A phenylalanine, its broad nonpolar ring set on a helix beside a loop, is the landmark of the surface considered here. The target is a BLUF domain-containing protein from Sphingobium phenoxybenzoativorans, and the binder is a helical minibinder of 74 residues.

Target sequence: MALTICANAALQKKRQLDIRRKANRSGFFNAVPYGAGMRTGLNSWLYISESTLSFGETPSAIEAIIKVSRSRNATLDVTGALLFSGTRFVQFLEGPFDSISALQASIRNDARHRNVTTLSVRVLNERQFGGWALAFEGESAFVEKVLDKAMTHHQAGSRQGVDSLLTLLKRFS

Starting binder: MTIEEKIEELEEIAVENGDVELIDEAADFAEGLSEIKKKLGSGKSEKEYEFYKALYKILDEELDEALDEIEEKQ

A model of the two together, with the target as the first chain:
Amino acid sequence: MALTICANAALQKKRQLDIRRKANRSGFFNAVPYGAGMRTGLNSWLYISESTLSFGETPSAIEAIIKVSRSRNATLDVTGALLFSGTRFVQFLEGPFDSISALQASIRNDARHRNVTTLSVRVLNERQFGGWALAFEGESAFVEKVLDKAMTHHQAGSRQGVDSLLTLLKRFS
Amino acid sequence: MTIEEKIEELEEIAVENGDVELIDEAADFAEGLSEIKKKLGSGKSEKEYEFYKALYKILDEELDEALDEIEEKQ
Repeated sequence: MALTICANAALQKKRQLDIRRKANRSGFFNAVPYGAGMRTGLNSWLYISESTLSFGETPSAIEAIIKVSRSRNATLDVTGALLFSGTRFVQFLEGPFDSISALQASIRNDARHRNVTTLSVRVLNERQFGGWALAFEGESAFVEKVLDKAMTHHQAGSRQGVDSLLTLLKRFS
Repeated sequence: MTIEEKIEELEEIAVENGDVELIDEAADFAEGLSEIKKKLGSGKSEKEYEFYKALYKILDEELDEALDEIEEKQ
């Protein structure tokens, strides 16, 4: 707990220094998803990733993820939902900038998945979820197809896939 | 139009045009519908029922868009 708090403070300071060095950082190398007000606004992150869990590991690993995430996200003032399709994770997280930044770093380094792909990063006007929950866990051919279609829409520059995934995630909140 | 009728129309257009990718897409929709109907009929928990109802709605919307996209290409 103390190390996580210290890491968050260091990350915030590093972020401030980077902003000062780059007077117009947004859009310089890549399309920057965050706009004005990201440090004071409600930040959100939607990602999809590939599970690295074996069939035998999956039930206990999912249980552990839920237990840790529920407590950690409540402490960080983060709400959202997680979906597990049998092969892939989809998660939406919303909360303070520093909390979302810390979770992004932690989640990208988690060995239980790979190929973490950001589908949406936005500053929101209001929370979409009342808490953090597991929206779905199970094997479903159609859920897999919806995830495939969401990736296709994302690659084509359309937000249609993001909207579909958010709809699925919200049905449990 | 029912979801079944939308899937049948999509498949019919795909076959008429010789569009193998669209034929495969229509089959994916049919498989998805079959799964959703099975899960909705199983008497599962309220949360699982609401999830599959959401999937049904998404399926219906994706079918409308698939049919609309074909109409625009003609």

Every structure and outcome below is computed, with no measured affinity behind it. Each trial is compared with the reference, the best design so far, which at first is the starting binder. Substitutions are always in the binder, and residues numbered above 100 always belong to the target.

Problem. What follows from changing phenylalanine 51 to methionine in the binder's third helix?

Solution. The modelled interface improves, and this becomes the reference. The starting binder has no reliable placement, whereas the variant settles with Met51 against Phe136 in a target loop. A flexible nonpolar chain may fit beside that ring more easily than a second rigid ring does.

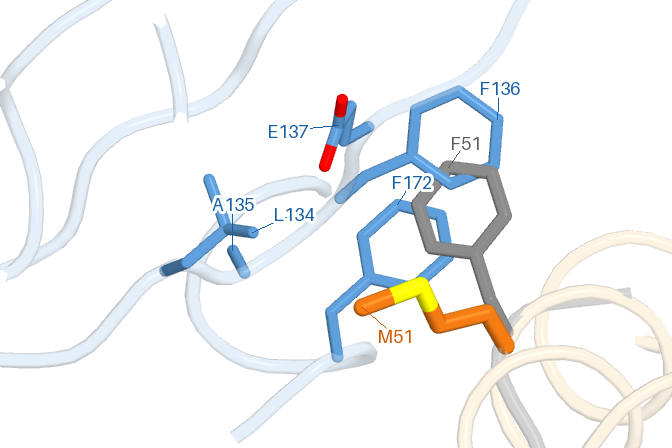
Phenylalanine 51 to methionine near Phe136 and Glu137, with the old side chain gray, the new one orange and target residues blue. Dashes in these pictures mark polar contacts in a single prediction; the text follows the consensus of the predictions, so the two can differ.

Problem. How does the third helix take isoleucine 58 to valine, leucine 59 to glutamate and glutamate 61 to methionine?

Solution. The variant falls far behind in the prediction and is dropped. In the reference, Ile58 touches Phe142, Leu168, Arg171 and Phe172, Leu59 rests on Phe142, and Glu61 forms a salt bridge with Arg171. The variant has no dependable pose. Placing a charge beside a ring and removing an ion pair could both contribute.

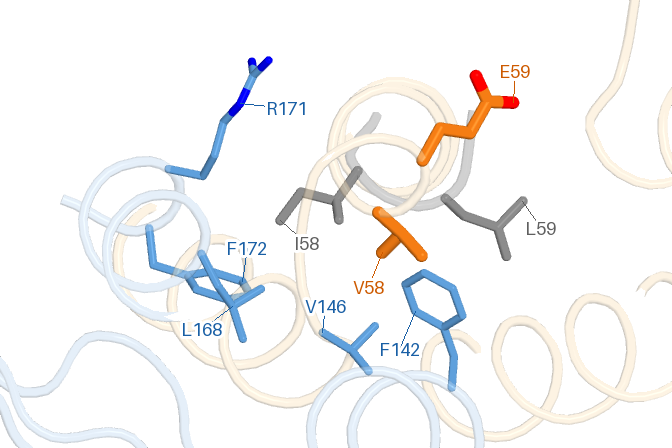
Isoleucine 58 to valine and leucine 59 to glutamate, on the reference pose near Phe142, Leu168 and Phe172.

Problem. What does leucine 55 to arginine, in the same helix, do alone?

Solution. It is predicted to diminish binding sharply, so leucine stays. Leu55 nestles among Phe136, Phe142, Val143 and Phe172, and with arginine the binder cannot be placed with confidence. This nonpolar cluster probably offers a long, charged side chain nothing to compensate for leaving water.

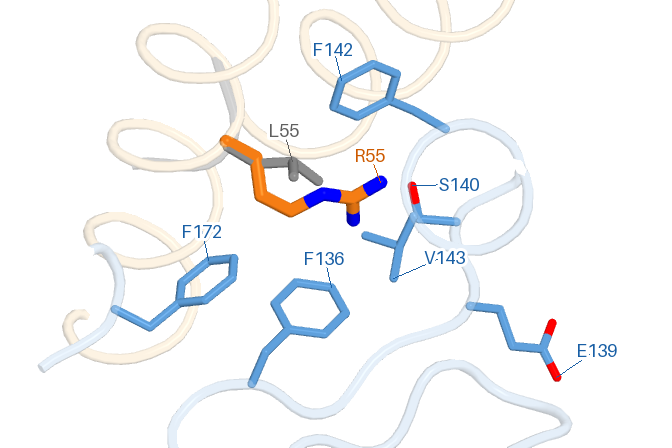
Leucine 55 to arginine, on the reference pose among Phe136, Phe142, Val143 and Phe172.

Problem. Where do tyrosine 52 to tryptophan, alanine 54 to asparagine and glutamate 61 to aspartate, all in the third helix, leave the design?

Solution. It comes out ahead in the prediction, and all three carry forward. Trp52 keeps the tyrosine's contact with Phe136 and also reaches Ser140, plausibly through its larger ring. Asn54 lies against Phe172, as alanine did. Asp61 retains the salt bridge to Arg171 and now packs against it too. The trial cannot apportion the credit.

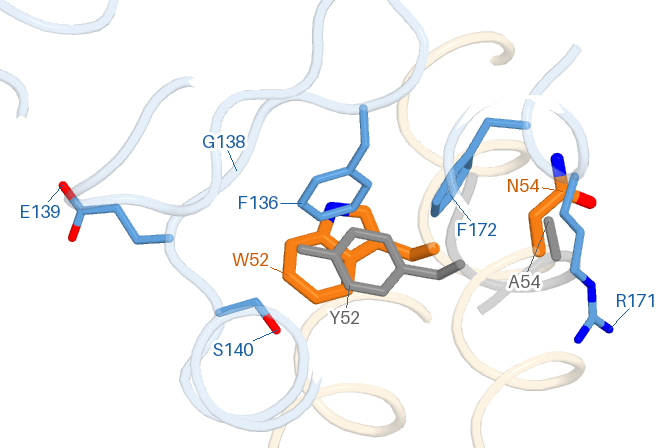
Tyrosine 52 to tryptophan and alanine 54 to asparagine near Phe136, Ser140 and Phe172.

Problem. What happens with glutamate 25 to aspartate in the second helix, plus leucine 59 to methionine and glutamate 69 to arginine in the third?

Solution. The modelled interface deteriorates, and the reference stands. Yet Asp25 gains a salt bridge with Lys149, the binder's Asp28 and Glu31 pair with Lys149 and Lys145 respectively, and Met51 reaches Glu137. Met59 still touches Phe142, while position 69 makes no lasting contact either way. These contacts do not explain the setback.

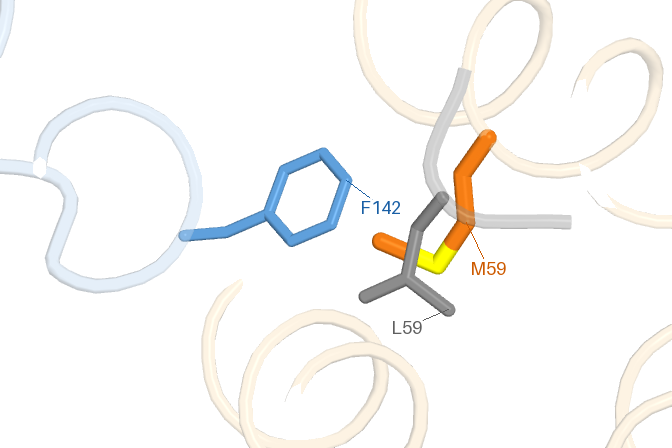
Leucine 59 to methionine beside Phe142.

Problem. How do methionine 51 to leucine, tryptophan 52 to phenylalanine and aspartate 61 to glutamine fare together?

Solution. Predicted binding drops steeply, and none is kept. The reference has Met51 on Leu134 and Phe136, Trp52 on Phe136 and Ser140, and Asp61 paired with Arg171. No convincing pose remains in the variant. Neutral glutamine cannot form the salt bridge, and the other replacements may fit the loop less well despite staying nonpolar.

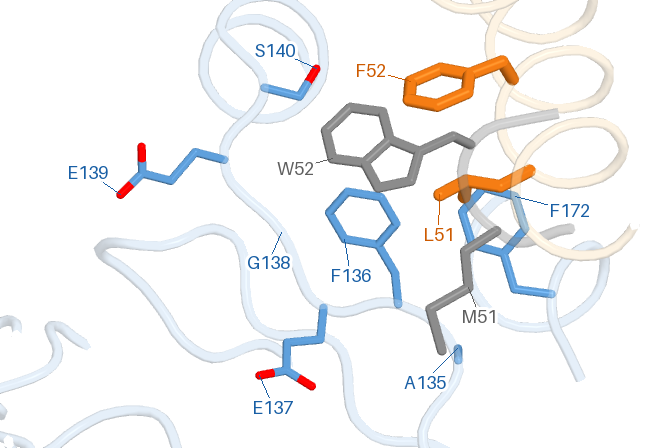
Methionine 51 to leucine and tryptophan 52 to phenylalanine near Phe136 and Ser140.

Problem. What comes of asparagine 54 to tryptophan, isoleucine 58 to leucine and leucine 59 to histidine?

Solution. The modelled interface deteriorates badly, leaving the reference unchanged. Asn54 touches Phe172, Ile58 touches Arg171 and Phe172, and Leu59 touches Phe142, but the variant finds no settled position. Tryptophan may crowd Phe172, or polar histidine may suit Phe142 poorly.

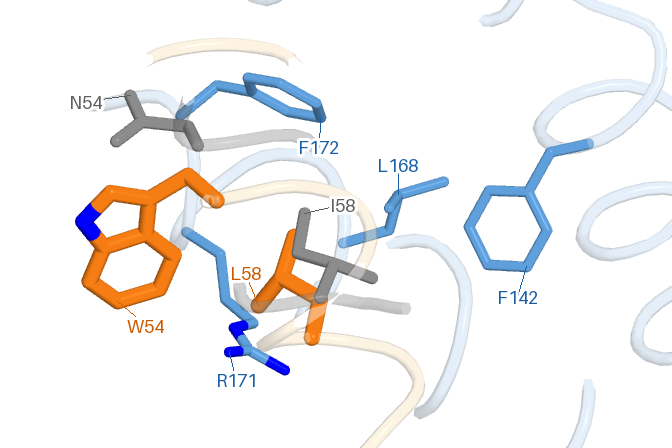
Isoleucine 58 to leucine and asparagine 54 to tryptophan, on the reference pose near Arg171 and Phe172.

Problem. What is the effect of aspartate 24 to serine in the second helix, with isoleucine 58 to alanine and glutamate 65 to methionine in the third?

Solution. The combination is predicted to boost binding and becomes the reference. Position 24 makes no persistent contact before or after. Ala58 gives up Phe172 but keeps Arg171, and Met65 lies against Ser164 and Thr167, where glutamate had no stable partner.

The binder also shifts, bringing its Glu25 into a salt bridge with Lys149, Lys57 against Arg171 and Asp61 against Thr167. Alanine may let the helix reseat while methionine extends the packing, though neither is tested alone.

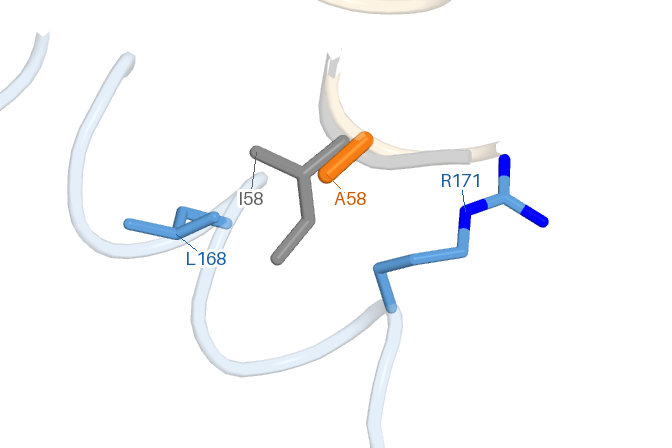
Isoleucine 58 to alanine near Leu168 and Arg171.

Problem. How does the design respond to phenylalanine 29 to tyrosine in the second helix, with leucine 59 to phenylalanine and aspartate 61 to alanine in the third?

Solution. It lands far behind in the prediction and is set aside. Phe29 packs against Phe142, but Tyr29 only grazes that ring and Lys149. Phe59 keeps the contact with Phe142. Ala61 still touches Arg171 but loses the salt bridge and Thr167.

Elsewhere, the binder's Glu35 loses its hydrogen bond to Ser140, Lys57 leaves Arg171 and Glu62 leaves Val146. Extra bulk around Phe142 and the missing charge may both loosen the fit.

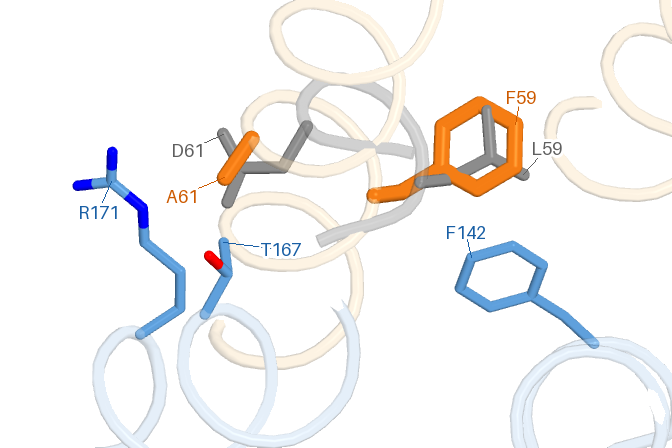
Aspartate 61 to alanine and leucine 59 to phenylalanine near Phe142, Thr167 and Arg171.

Problem. What do asparagine 54 to tyrosine, lysine 57 to glutamate and glutamate 62 to glycine do along the third helix?

Solution. They are predicted to diminish binding greatly and are discarded. In the reference, Asn54 meets Phe172, Lys57 meets Arg171, and Glu62 packs against Phe142 and Val146 while hydrogen bonding to Ser164. The variant's placement is uncertain. Glycine removes a side chain and tends to weaken helices, and tyrosine may be too bulky at 54.

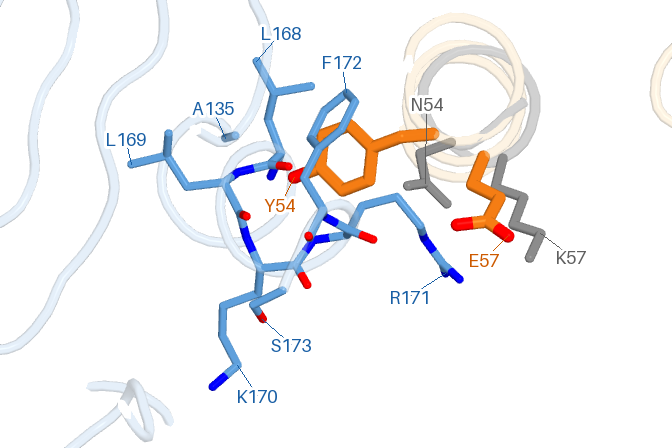
Asparagine 54 to tyrosine and lysine 57 to glutamate, on the reference pose near Arg171 and Phe172.

Problem. What results from aspartate 28 to phenylalanine in the second helix, with asparagine 54 to glutamine and lysine 57 to arginine in the third?

Solution. The modelled interface deteriorates severely, so the reference holds. Phe28 keeps the packing against Lys145 and adds Phe142, but forfeits the salt bridge to Lys145. Gln54 stays on Phe172. Arg57 still touches Arg171, now with their positive charges close together. The electrostatic costs may outweigh the added packing.

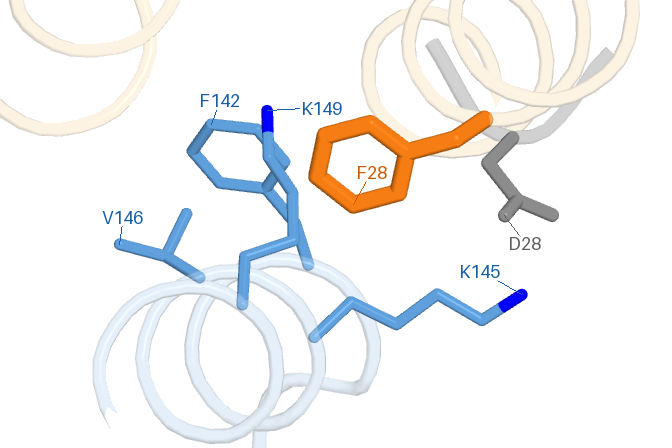
Aspartate 28 to phenylalanine near Phe142, Lys145 and Lys149.

Problem. How does glutamate 35 to tyrosine, in the second helix, fare by itself?

Solution. Predicted binding falls heavily, and glutamate stays. Glu35 packs against Ser140 and hydrogen bonds to it and to the backbone of Ala141 and Phe142. With tyrosine, no trustworthy pose emerges. A carboxylate suits the exposed backbone NH groups at the start of a helix, and a bulky neutral ring probably cannot cap them in the same way.

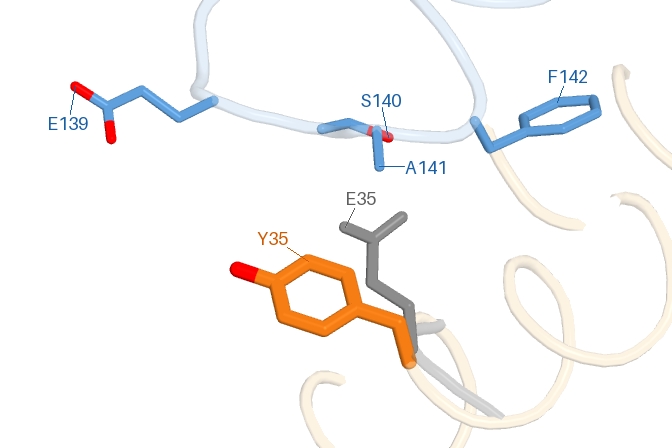
Glutamate 35 to tyrosine, on the reference pose near Ser140, Ala141 and Phe142.

Problem. What does aspartate 61 to glutamate do on its own?

Solution. It comes out behind in the prediction, so aspartate remains. Asp61 touches Thr167 and pairs with Arg171, whereas Glu61 merely brushes Arg171. The binder's Glu35 also loses its bond to the Phe142 backbone, and Met65 leaves Thr167. Glutamate formed the salt bridge in an earlier design, so the shorter acid seems to suit this particular pose.

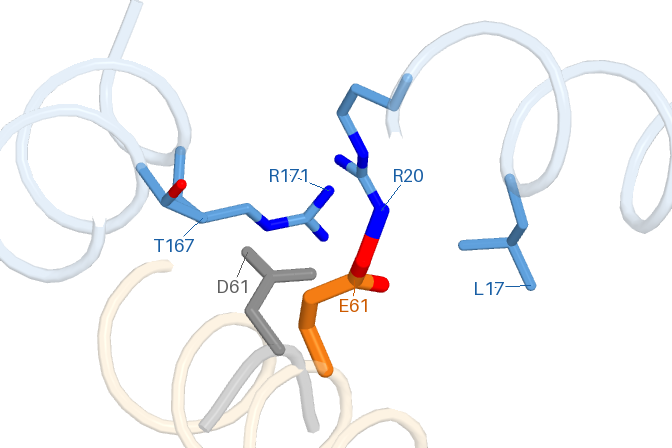
Aspartate 61 to glutamate near Thr167 and Arg171.

Problem. What follows from phenylalanine 29 to alanine, leucine 55 to methionine and leucine 59 to lysine?

Solution. The variant trails far behind in the prediction and is not kept. All three original residues touch Phe142, and Leu55 also meets Phe136, Val143 and Phe172. The variant has no credible placement. Removing a ring, reshaping the central side chain and adding a charge probably disrupt the nonpolar shell around Phe142.

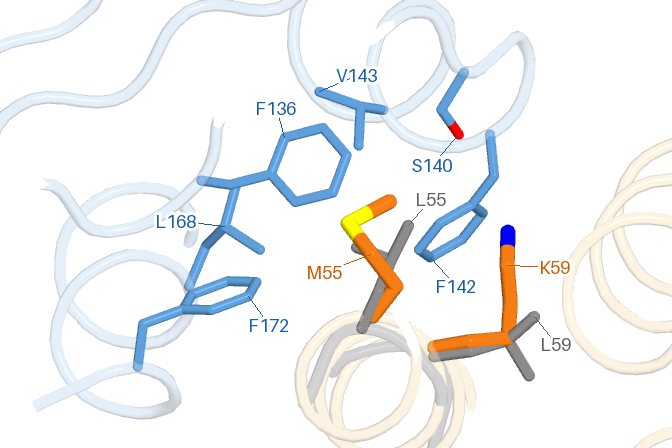
Leucine 55 to methionine and leucine 59 to lysine, on the reference pose near Phe136, Phe142 and Phe172.

Problem. What does glutamate 62 to leucine bring about in the third helix?

Solution. The modelled interface improves, making this the reference. Leu62 keeps the contacts with Phe142 and Val146, and trades the hydrogen bond to Ser164 for packing against Ser164 and Thr167. Leucine likely suits these largely nonpolar surroundings better than a charge does.

The pose shifts as well. The binder's Glu31 pairs with Lys145, Ala58 reaches Leu168, and Met65 moves from Ser164 to Asp163.

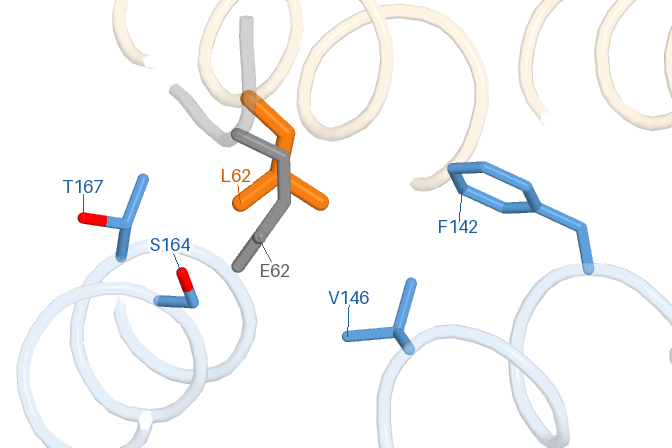
Glutamate 62 to leucine among Phe142, Val146, Ser164 and Thr167.

Problem. What about lysine 57 to methionine in the same helix?

Solution. Predicted binding is essentially unchanged, and lysine stays. The pose shifts, but Met57 lies against Arg171 as Lys57 does. This suggests that the contact relies on the side chain's length more than on its charge.

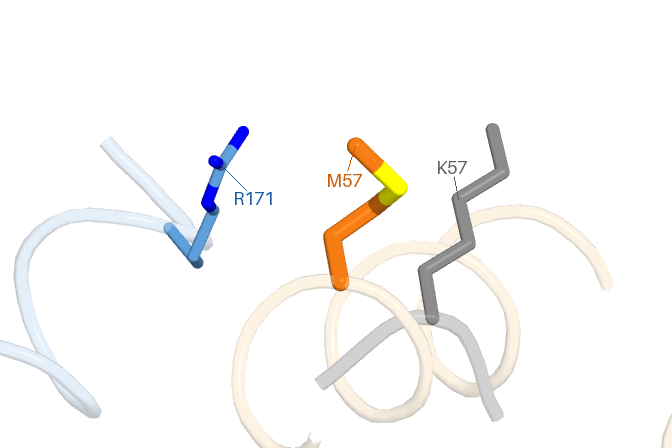
Lysine 57 to methionine beside Arg171.

The best design overall is the one that gained Leu62, and it also carries Ser24, Met51, Trp52, Asn54, Ala58, Asp61 and Met65. It comes out far ahead of the start in the prediction, with a confidently modelled interface.

Final binder: MTIEEKIEELEEIAVENGDVELISEAADFAEGLSEIKKKLGSGKSEKEYEMWKNLYKALDDLLDMALDEIEEKQ

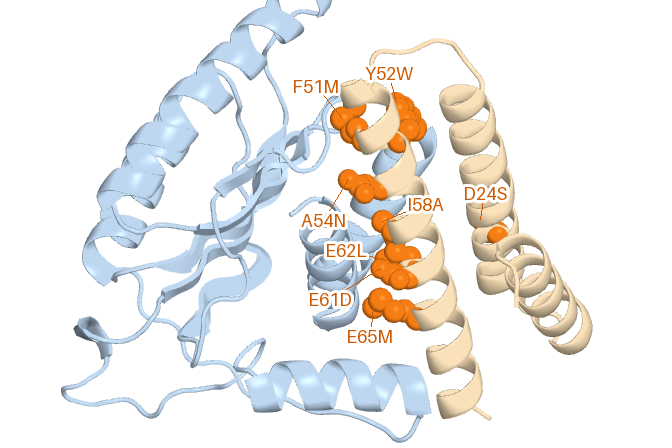
The final complex, with the target pale blue, the binder pale orange and the side chains that differ from the start as orange spheres.

Against this target, the predictions favor a nonpolar center built around Phe142. Binder Leu55 sits among Phe136, Phe142, Val143 and Phe172, while Phe29, Leu59 and Leu62 surround Phe142. Met51 and Trp52 cover Phe136, and Asn54 meets Phe172. Small Ala58 and flexible Met65 fit along the target helix that bears Thr167, though their separate contributions are unknown.

Around that center, the predictions favor well-placed acids: Glu35 for Ser140 and the neighboring backbone, and the short Asp61 for Arg171. Glu25, Asp28 and Glu31 face Lys149 and Lys145, although extra salt bridges do not guarantee a better result. Position 57 accepts lysine or methionine.

The clearest substitutions to avoid, each tested alone, are arginine at 55, tyrosine at 35 and glutamate at 61. Large rings at 54, replacements for Phe29 or Leu59, and neutral residues at 28 or 61 also look unfavorable in the predictions, but they appear only alongside other substitutions.